The target is an NPCBM/NEW2 domain-containing protein from Actinomycetes.

Target sequence: MHAESYVDIYLGGRCTSFTAEIGVDDEVGPSGSVEFEVSADGVSRYVSPTLTGDDDAVPIAVDVAGAKVLRLKVAVGANGNAHDHADWAAATVHCGS

Starting nanobody, numbered sequentially along the chain: QVQLQESGGGLVQPGGSLRLSCTASESSVKIIVMGWYRQISGKERELVARIFTLVDHPDYSDSVKGRFTITRDNTKNTVYLQMNSLKRGDTAVYYCNAYVTEGDKIDKIWGQGTQVTVSS

Predicted starting complex, target first:
Amino acid sequence: MHAESYVDIYLGGRCTSFTAEIGVDDEVGPSGSVEFEVSADGVSRYVSPTLTGDDDAVPIAVDVAGAKVLRLKVAVGANGNAHDHADWAAATVHCGS
Amino acid sequence: QVQLQESGGGLVQPGGSLRLSCTASESSVKIIVMGWYRQISGKERELVARIFTLVDHPDYSDSVKGRFTITRDNTKNTVYLQMNSLKRGDTAVYYCNAYVTEGDKIDKIWGQGTQVTVSS
């Protein structure tokens, strides 16, 4: 059984893209495994490969035009502590004025 | 097996312009982001500009905003860096960079670098 966590961000349809650098803290090493998912209004838009603490951070960009709610989800494998070490660095929504 | 081919570097006077191009040699992998880093002599490699393939939102370092423009030709796996109002401090080796995915694997790929020299 795998644990997961998420946060929802209200966009109100006013944004076009979401960018971030996703990664796992090096301190968990190769045995901590994490998958990142971005969904918009319940529709999956991006799923990462499984990342570990040995992987470099990965830049991502996701089209969220028209979305009311953005969900950032992290799922962990056998190591139940990796949630605390998953990172959405420089996470930014890009919105119009 | 993706290789990046840069071109467009050279010698230019302060205030001048250059346009760099970078083409990915193989299209069998999915490119996530392409861009340019530079290495000023004696410093670490630093981001200059990058553009993601799925959204039209380029990122620029503060030192080049307003002077450099990155664009992408979606049909050719090519990015261009238009460098205007060049300064002596822009002298560096400019490296094309890409993140690519092949199945479950994400790879970071570097070009060989192209020298840009801004000098009178």

All structures and effects described here come from computation, and none has been measured in an experiment.

## Design 1: I106→P

The starting nanobody is the template, and I106→P changes its CDR3. The template has no reliably modelled position on the target, so I106 has no contacts to report. The mutation is predicted to be harmless. P106 rests against the target's V58, but this brings no clear advantage, and I106 stays.

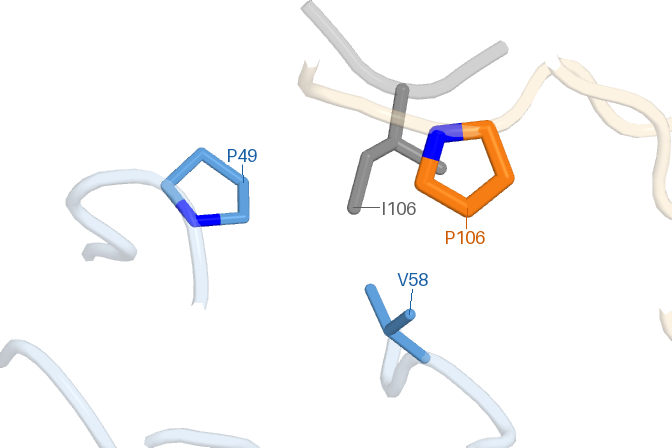
I106→P near target P49 and V58, with the old side chain gray, the new one orange and target residues blue. Throughout, dashed lines are the polar contacts of just the one model drawn; only those that persist from model to model count as bonds in the text.

## Design 2: H57→L

H57→L alters CDR2, where the histidine likewise has no dependable contacts. This design is predicted to bind better and becomes the template. The nanobody now settles into a defined position, with L57 against the target's H94. A nonpolar side chain may cover that ring more favorably than a polar one does.

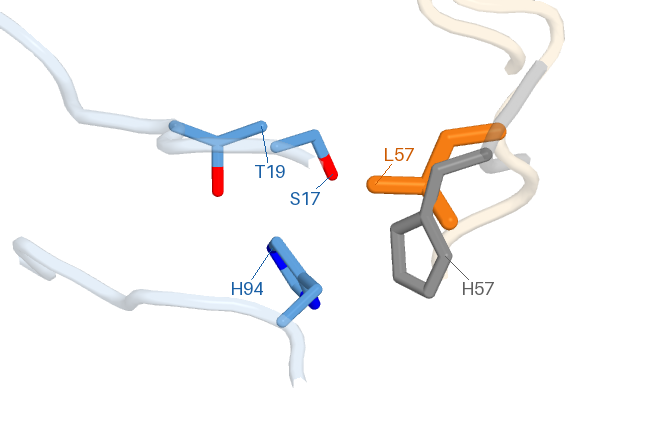
H57→L with target S17, T19 and H94.

## Design 3: F52→W

F52→W enlarges a CDR2 ring that lies across target T19, P59, I60 and A61. The design scores far below the template, and the model can no longer place it with confidence. Phenylalanine probably fills this patch of strand closely, leaving too little room for tryptophan's double ring. F52 stays.

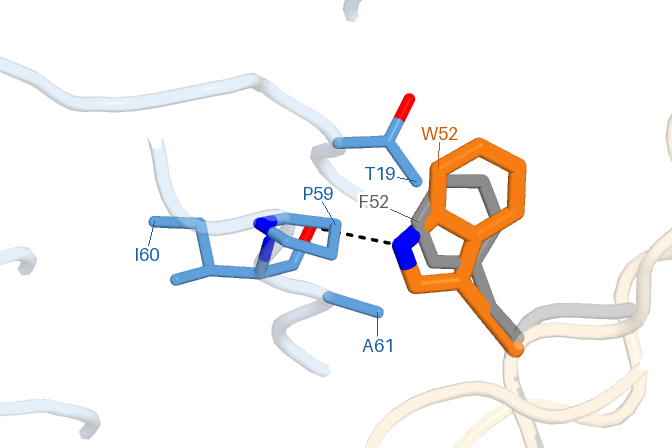
F52→W with target T19, P59, I60 and A61.

## Design 4: Y99→D

In CDR3, Y99 sits against the target's P59, and Y99→D replaces it with a short acid. The mutation is predicted to be very harmful, leaving no well-defined complex. Aromatic faces pack well against proline rings. Aspartate offers no such face, and its charge is probably costly beside a nonpolar surface.

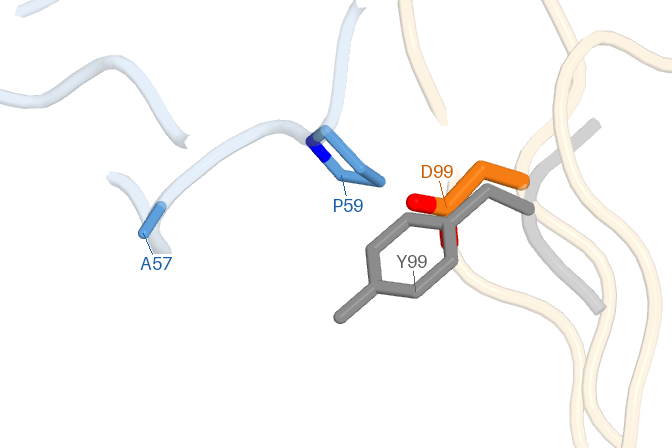
Y99→D with target A57 and P59.

## Design 5: I32→L, Y99→Q and D104→M

This design combines I32→L in CDR1 with Y99→Q and D104→M in CDR3. In the template, I32 grazes the target's P59, Y99 lies against it, and D104 just reaches target P49. Predicted binding is much worse, and the docking becomes uncertain. Losing the ring at 99 is a plausible cause, given design 4, but the three effects cannot be separated. None of the mutations is kept.

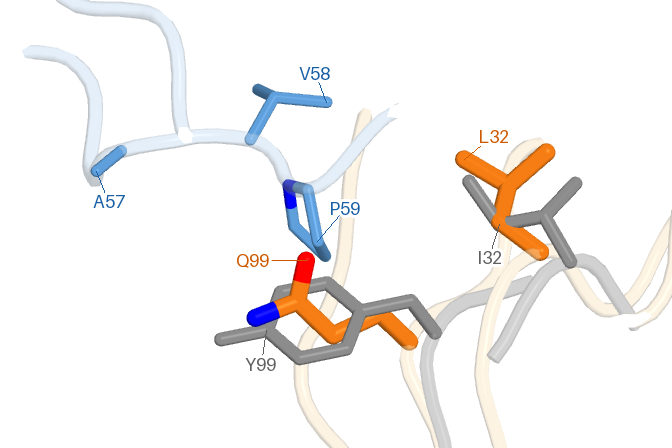
Y99→Q and I32→L with target A57, V58 and P59.

## Design 6: Y99→F

Y99→F removes only the hydroxyl from the ring that meets target P59. The design scores about level with the template, which keeps Y99. F99 makes the same contact with P59, suggesting that the ring does the work and the hydroxyl adds little.

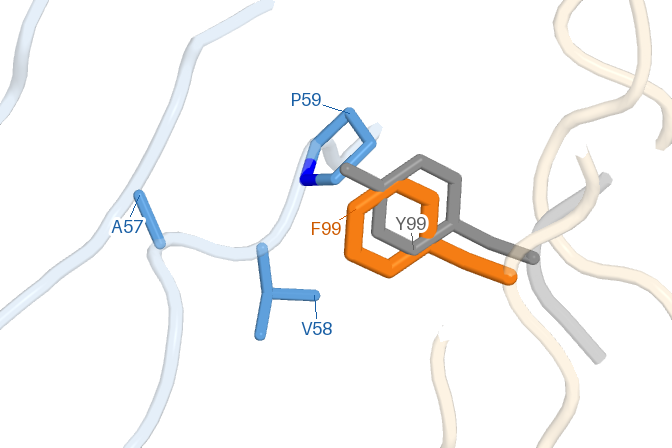
Y99→F with target A57, V58 and P59.

## Design 7: V33→E

V33, in CDR1, also presses against the target's P59, and V33→E makes it longer and charged. The nanobody is predicted to bind far worse and loses its defined placement. Glutamate probably cannot fit where compact valine sits, and proline offers nothing to pair with its charge. V33 remains.

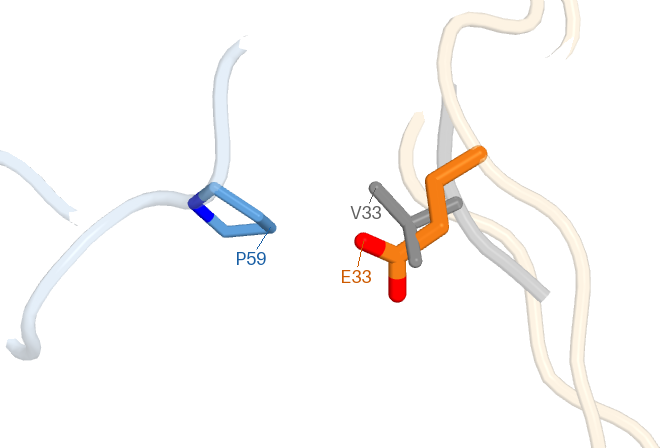
V33→E with target P59.

## Design 8: Y99→L

Y99→L puts a branched aliphatic side chain in place of the ring on target P59. This design falls far below the template, with no trustworthy binding arrangement. Since phenylalanine is tolerated and leucine is not, hydrophobicity alone seems insufficient. The position appears to need a broad, flat aromatic face.

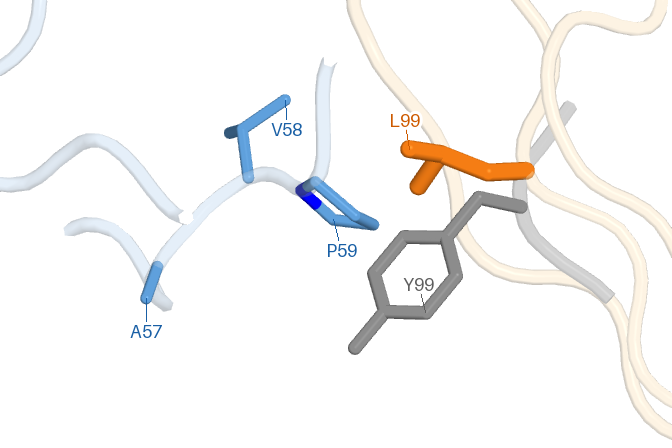
Y99→L with target A57, V58 and P59.

## Design 9: Y99→W

Y99→W offers a larger ring system where tyrosine touches only the target's P59. The mutation is predicted to be helpful, and the template now carries L57 and W99. Tryptophan keeps the P59 contact and extends over target D56, A57 and V58. The gain probably comes from covering more of this stretch, where a loop runs into a strand. Unlike position 52, this site seems to have room to spare.

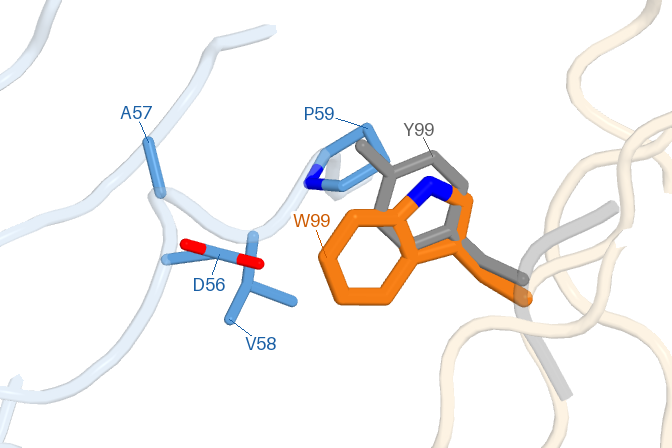
Y99→W with target D56, A57, V58 and P59.

## Design 10: L57→H

L57→H restores the original histidine, now alongside W99, in place of the leucine lying on target H94. Binding is predicted to be much worse, so L57 stays.

H57 only brushes H94, and the neighboring contacts rearrange. The nanobody's V55 leaves target S17, A61 and D63 for H94, while its L54 gains contact with target A61 and its R50 packs against target E21. These gains do not make up the loss. Leucine seems to matter partly because it holds the rest of CDR2 in place.

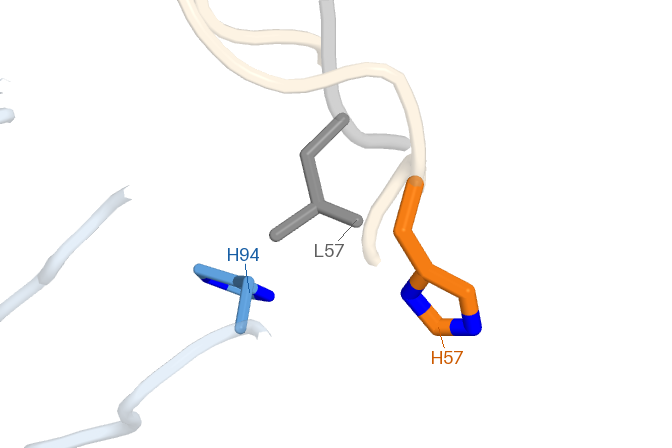
L57→H with target H94, the old binder laid onto the new pose.

## Design 11: I32→L, V33→T and L54→E

I32→L and V33→T change CDR1, while L54→E changes CDR2. Beforehand, I32 skims the target's P59, V33 sits against it, and L54 lightly touches target A61. The design scores above the template and replaces it, carrying all three mutations forward along with L57 and W99.

The contacts change little. L32 grazes V58 as well as P59, T33 remains on P59, and E54 still only brushes A61. Threonine has nearly the shape of valine, which may be why it fits. The contacts do not explain the improvement, however, and no single mutation can be credited.

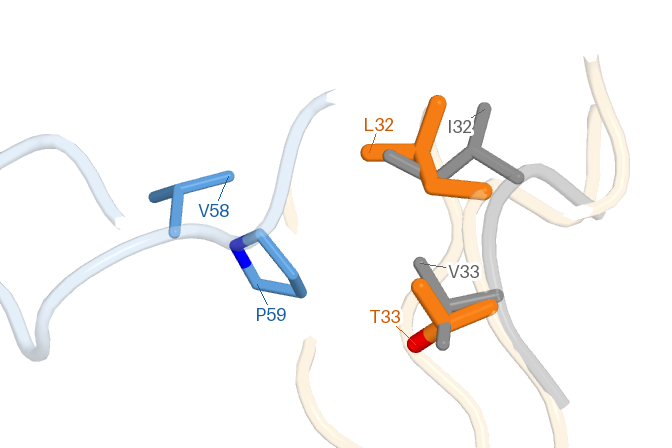
V33→T and I32→L with target V58 and P59.

## Design 12: L32→F, L57→P and I106→V

L32→F, L57→P and I106→V alter one residue in each CDR. L32 lightly touches target V58 and P59, L57 covers target H94, and I106 rests on target P49 and V58. Together the mutations are predicted to be very harmful, and no reliable complex emerges. Proline could distort CDR2, phenylalanine could crowd the interface, or valine could fall short of its partners. Any of these may contribute, and the template is unchanged.

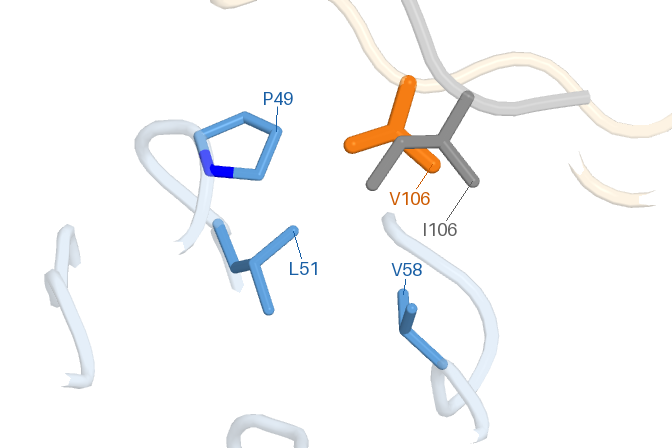
I106→V with target P49, L51 and V58.

## Design 13: V55→R, L57→S and W99→R

V55→R, L57→S and W99→R replace three hydrophobic side chains with charged or polar ones. V55 contacts target S17, A61 and D63, L57 contacts target H94, and W99 spans target D56 through P59. The design scores far below the template and cannot be docked confidently. Arginines might seem suited to the nearby D63 and D56, but any attraction apparently fails to offset the lost packing. The damage cannot be assigned to one mutation.

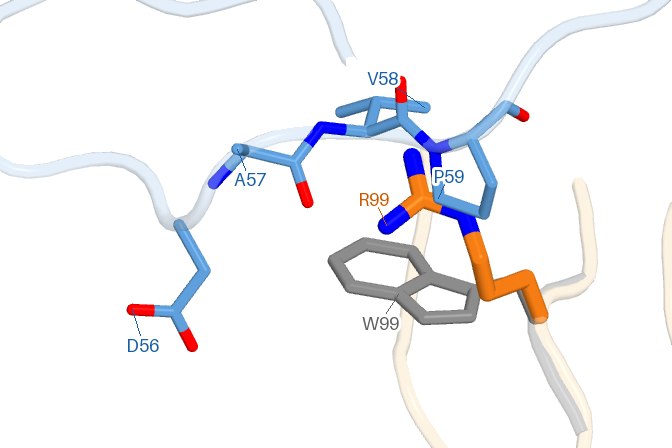
W99→R with target D56, A57, V58 and P59, the variant laid onto the earlier design's pose.

## Design 14: L32→V

L32→V shortens a side chain that makes only glancing contact with target V58 and P59. The design is predicted to bind worse, so L32 is kept. V32 still grazes P59 but no longer reaches V58. So faint a contact is weak evidence for a cause, and an effect on the shape of CDR1 is also possible.

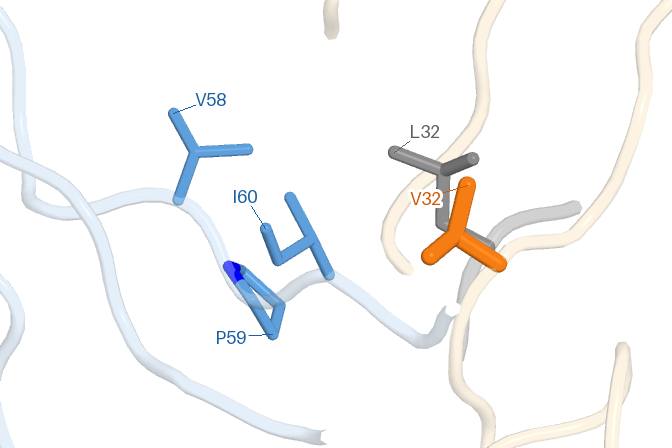
L32→V with target V58, P59 and I60.

## Design 15: L32→T

L32→T puts a small polar residue in the same spot at the edge of target V58 and P59. The predicted effect is neutral, and the template keeps leucine. T32 makes no persistent contact with the target, so direct contact from this position seems dispensable. That argues against the lost V58 contact as the reason for design 14. The contacts do not explain why threonine is tolerated and the similarly shaped valine is not.

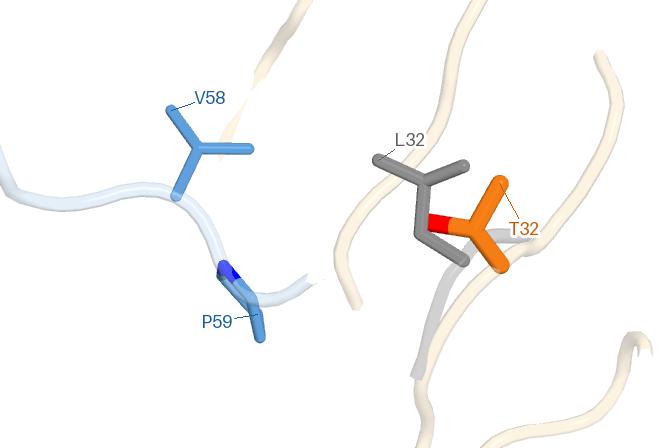
L32→T with target V58 and P59.

## Design 16: R50→S

R50, in CDR2, forms a salt bridge with the target's E21, and R50→S removes both its length and its charge. Predicted binding drops sharply, and R50 is retained. S50 has no lasting contact with the target. Because this mutation is made alone, it is good evidence that the arginine matters, most likely through its pairing with E21.

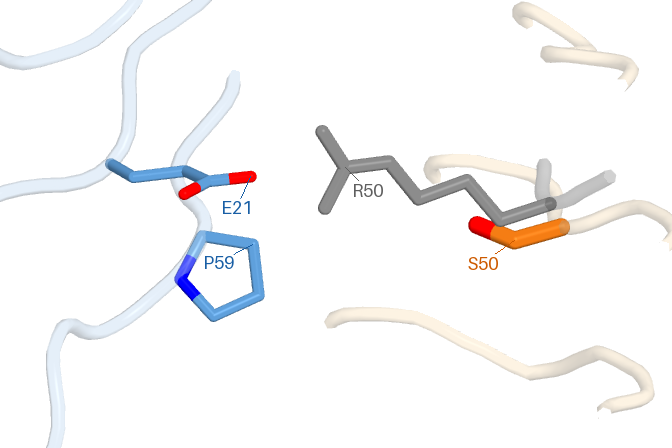
R50→S with target E21 and P59.

## Design 17: T33→N

T33→N exchanges the threonine on target P59 for an amide side chain. The design scores below the template, which keeps T33. N33 forms a hydrogen bond to the backbone of P59, but the nanobody's V55 loses target A61 and its W99 loses target D56. The new bond may require a shift that loosens packing elsewhere. A compact, beta-branched residue such as valine or threonine seems to fit better than asparagine or glutamate.

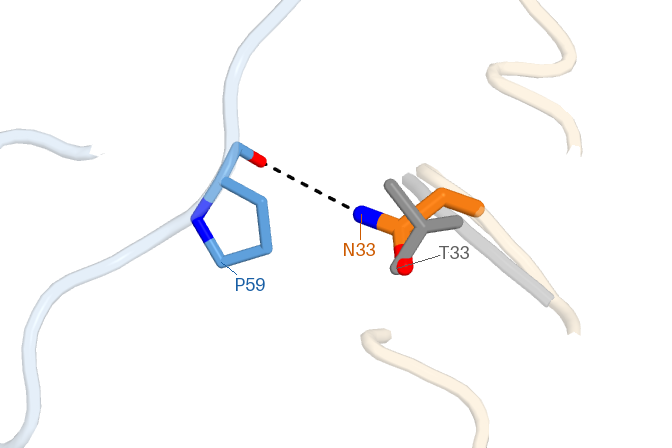
T33→N with target P59.

## Design 18: T33→N, F52→L and L57→F

Here T33→N is joined by F52→L and L57→F. T33 lies on target P59, F52 on target T19, P59, I60 and A61, and L57 on target H94. The combination is predicted to bind far worse, its position on the target is unresolved, and it is not kept. T33→N alone does less damage, so the CDR2 mutations probably add to the loss. Leucine may underfill the site at 52, or phenylalanine may be too bulky at 57.

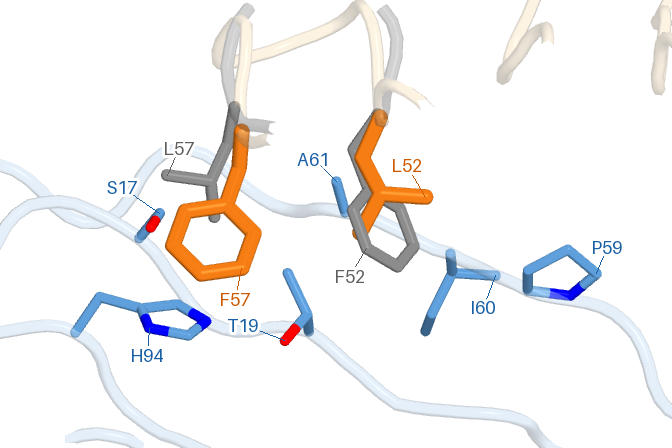
F52→L and L57→F with target S17, T19, P59, I60, A61 and H94.

## Design 19: L57→N

L57→N replaces the leucine on target H94 with a polar residue of similar size. The mutation is predicted to be strongly harmful, so L57 stays. N57 still lies against H94, showing that contact alone is not enough. Together with the histidine results, this suggests that the site favors a nonpolar surface, perhaps because burying a polar group there costs its hydrogen bonds to water.

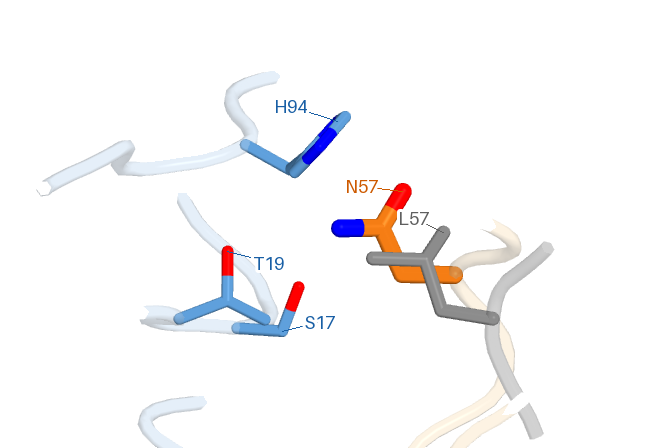
L57→N with target S17, T19 and H94.

## What the target wants

The best design overall is design 11, which carries I32→L, V33→T, L54→E, H57→L and Y99→W. It scores far above the starting nanobody, and its interface is modelled with confidence.

Final sequence: QVQLQESGGGLVQPGGSLRLSCTASESSVKILTMGWYRQISGKERELVARIFTEVDLPDYSDSVKGRFTITRDNTKNTVYLQMNSLKRGDTAVYYCNAWVTEGDKIDKIWGQGTQVTVSS

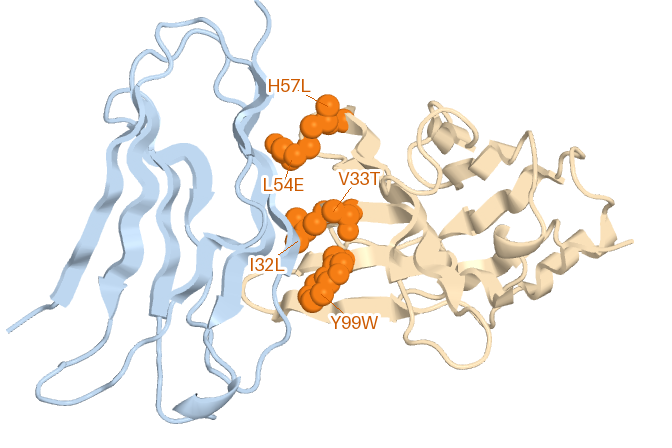
The final complex, with the target pale blue, the binder pale orange and side chains that differ from the start as orange spheres.

The predictions favor a binder that surrounds the target's P59 with closely fitted side chains. Binder position 99 needs an aromatic ring, preferably tryptophan, which covers target D56 through P59. Position 52 favors phenylalanine over tryptophan on target T19, P59, I60 and A61. Position 33 suits a small beta-branched residue, threonine or valine.

Beyond this core, the predictions favor leucine at binder position 57 against target H94, and arginine at 50 to pair with target E21. The modelled interface also has binder V55 on target S17, A61 and D63, binder I106 on target P49 and V58, binder D104 on target P49, and a salt bridge from binder K108 to target D56. What these positions need is less well established. Binder positions 32 and 54 are peripheral, although valine at 32 is unfavorable.

The changes to avoid, by these predictions, are losing the ring at 99, enlarging the ring at 52, placing glutamate or asparagine at 33, using histidine or asparagine at 57, and removing the arginine at 50. A new hydrogen bond is unlikely to help here if it disturbs the packing around it.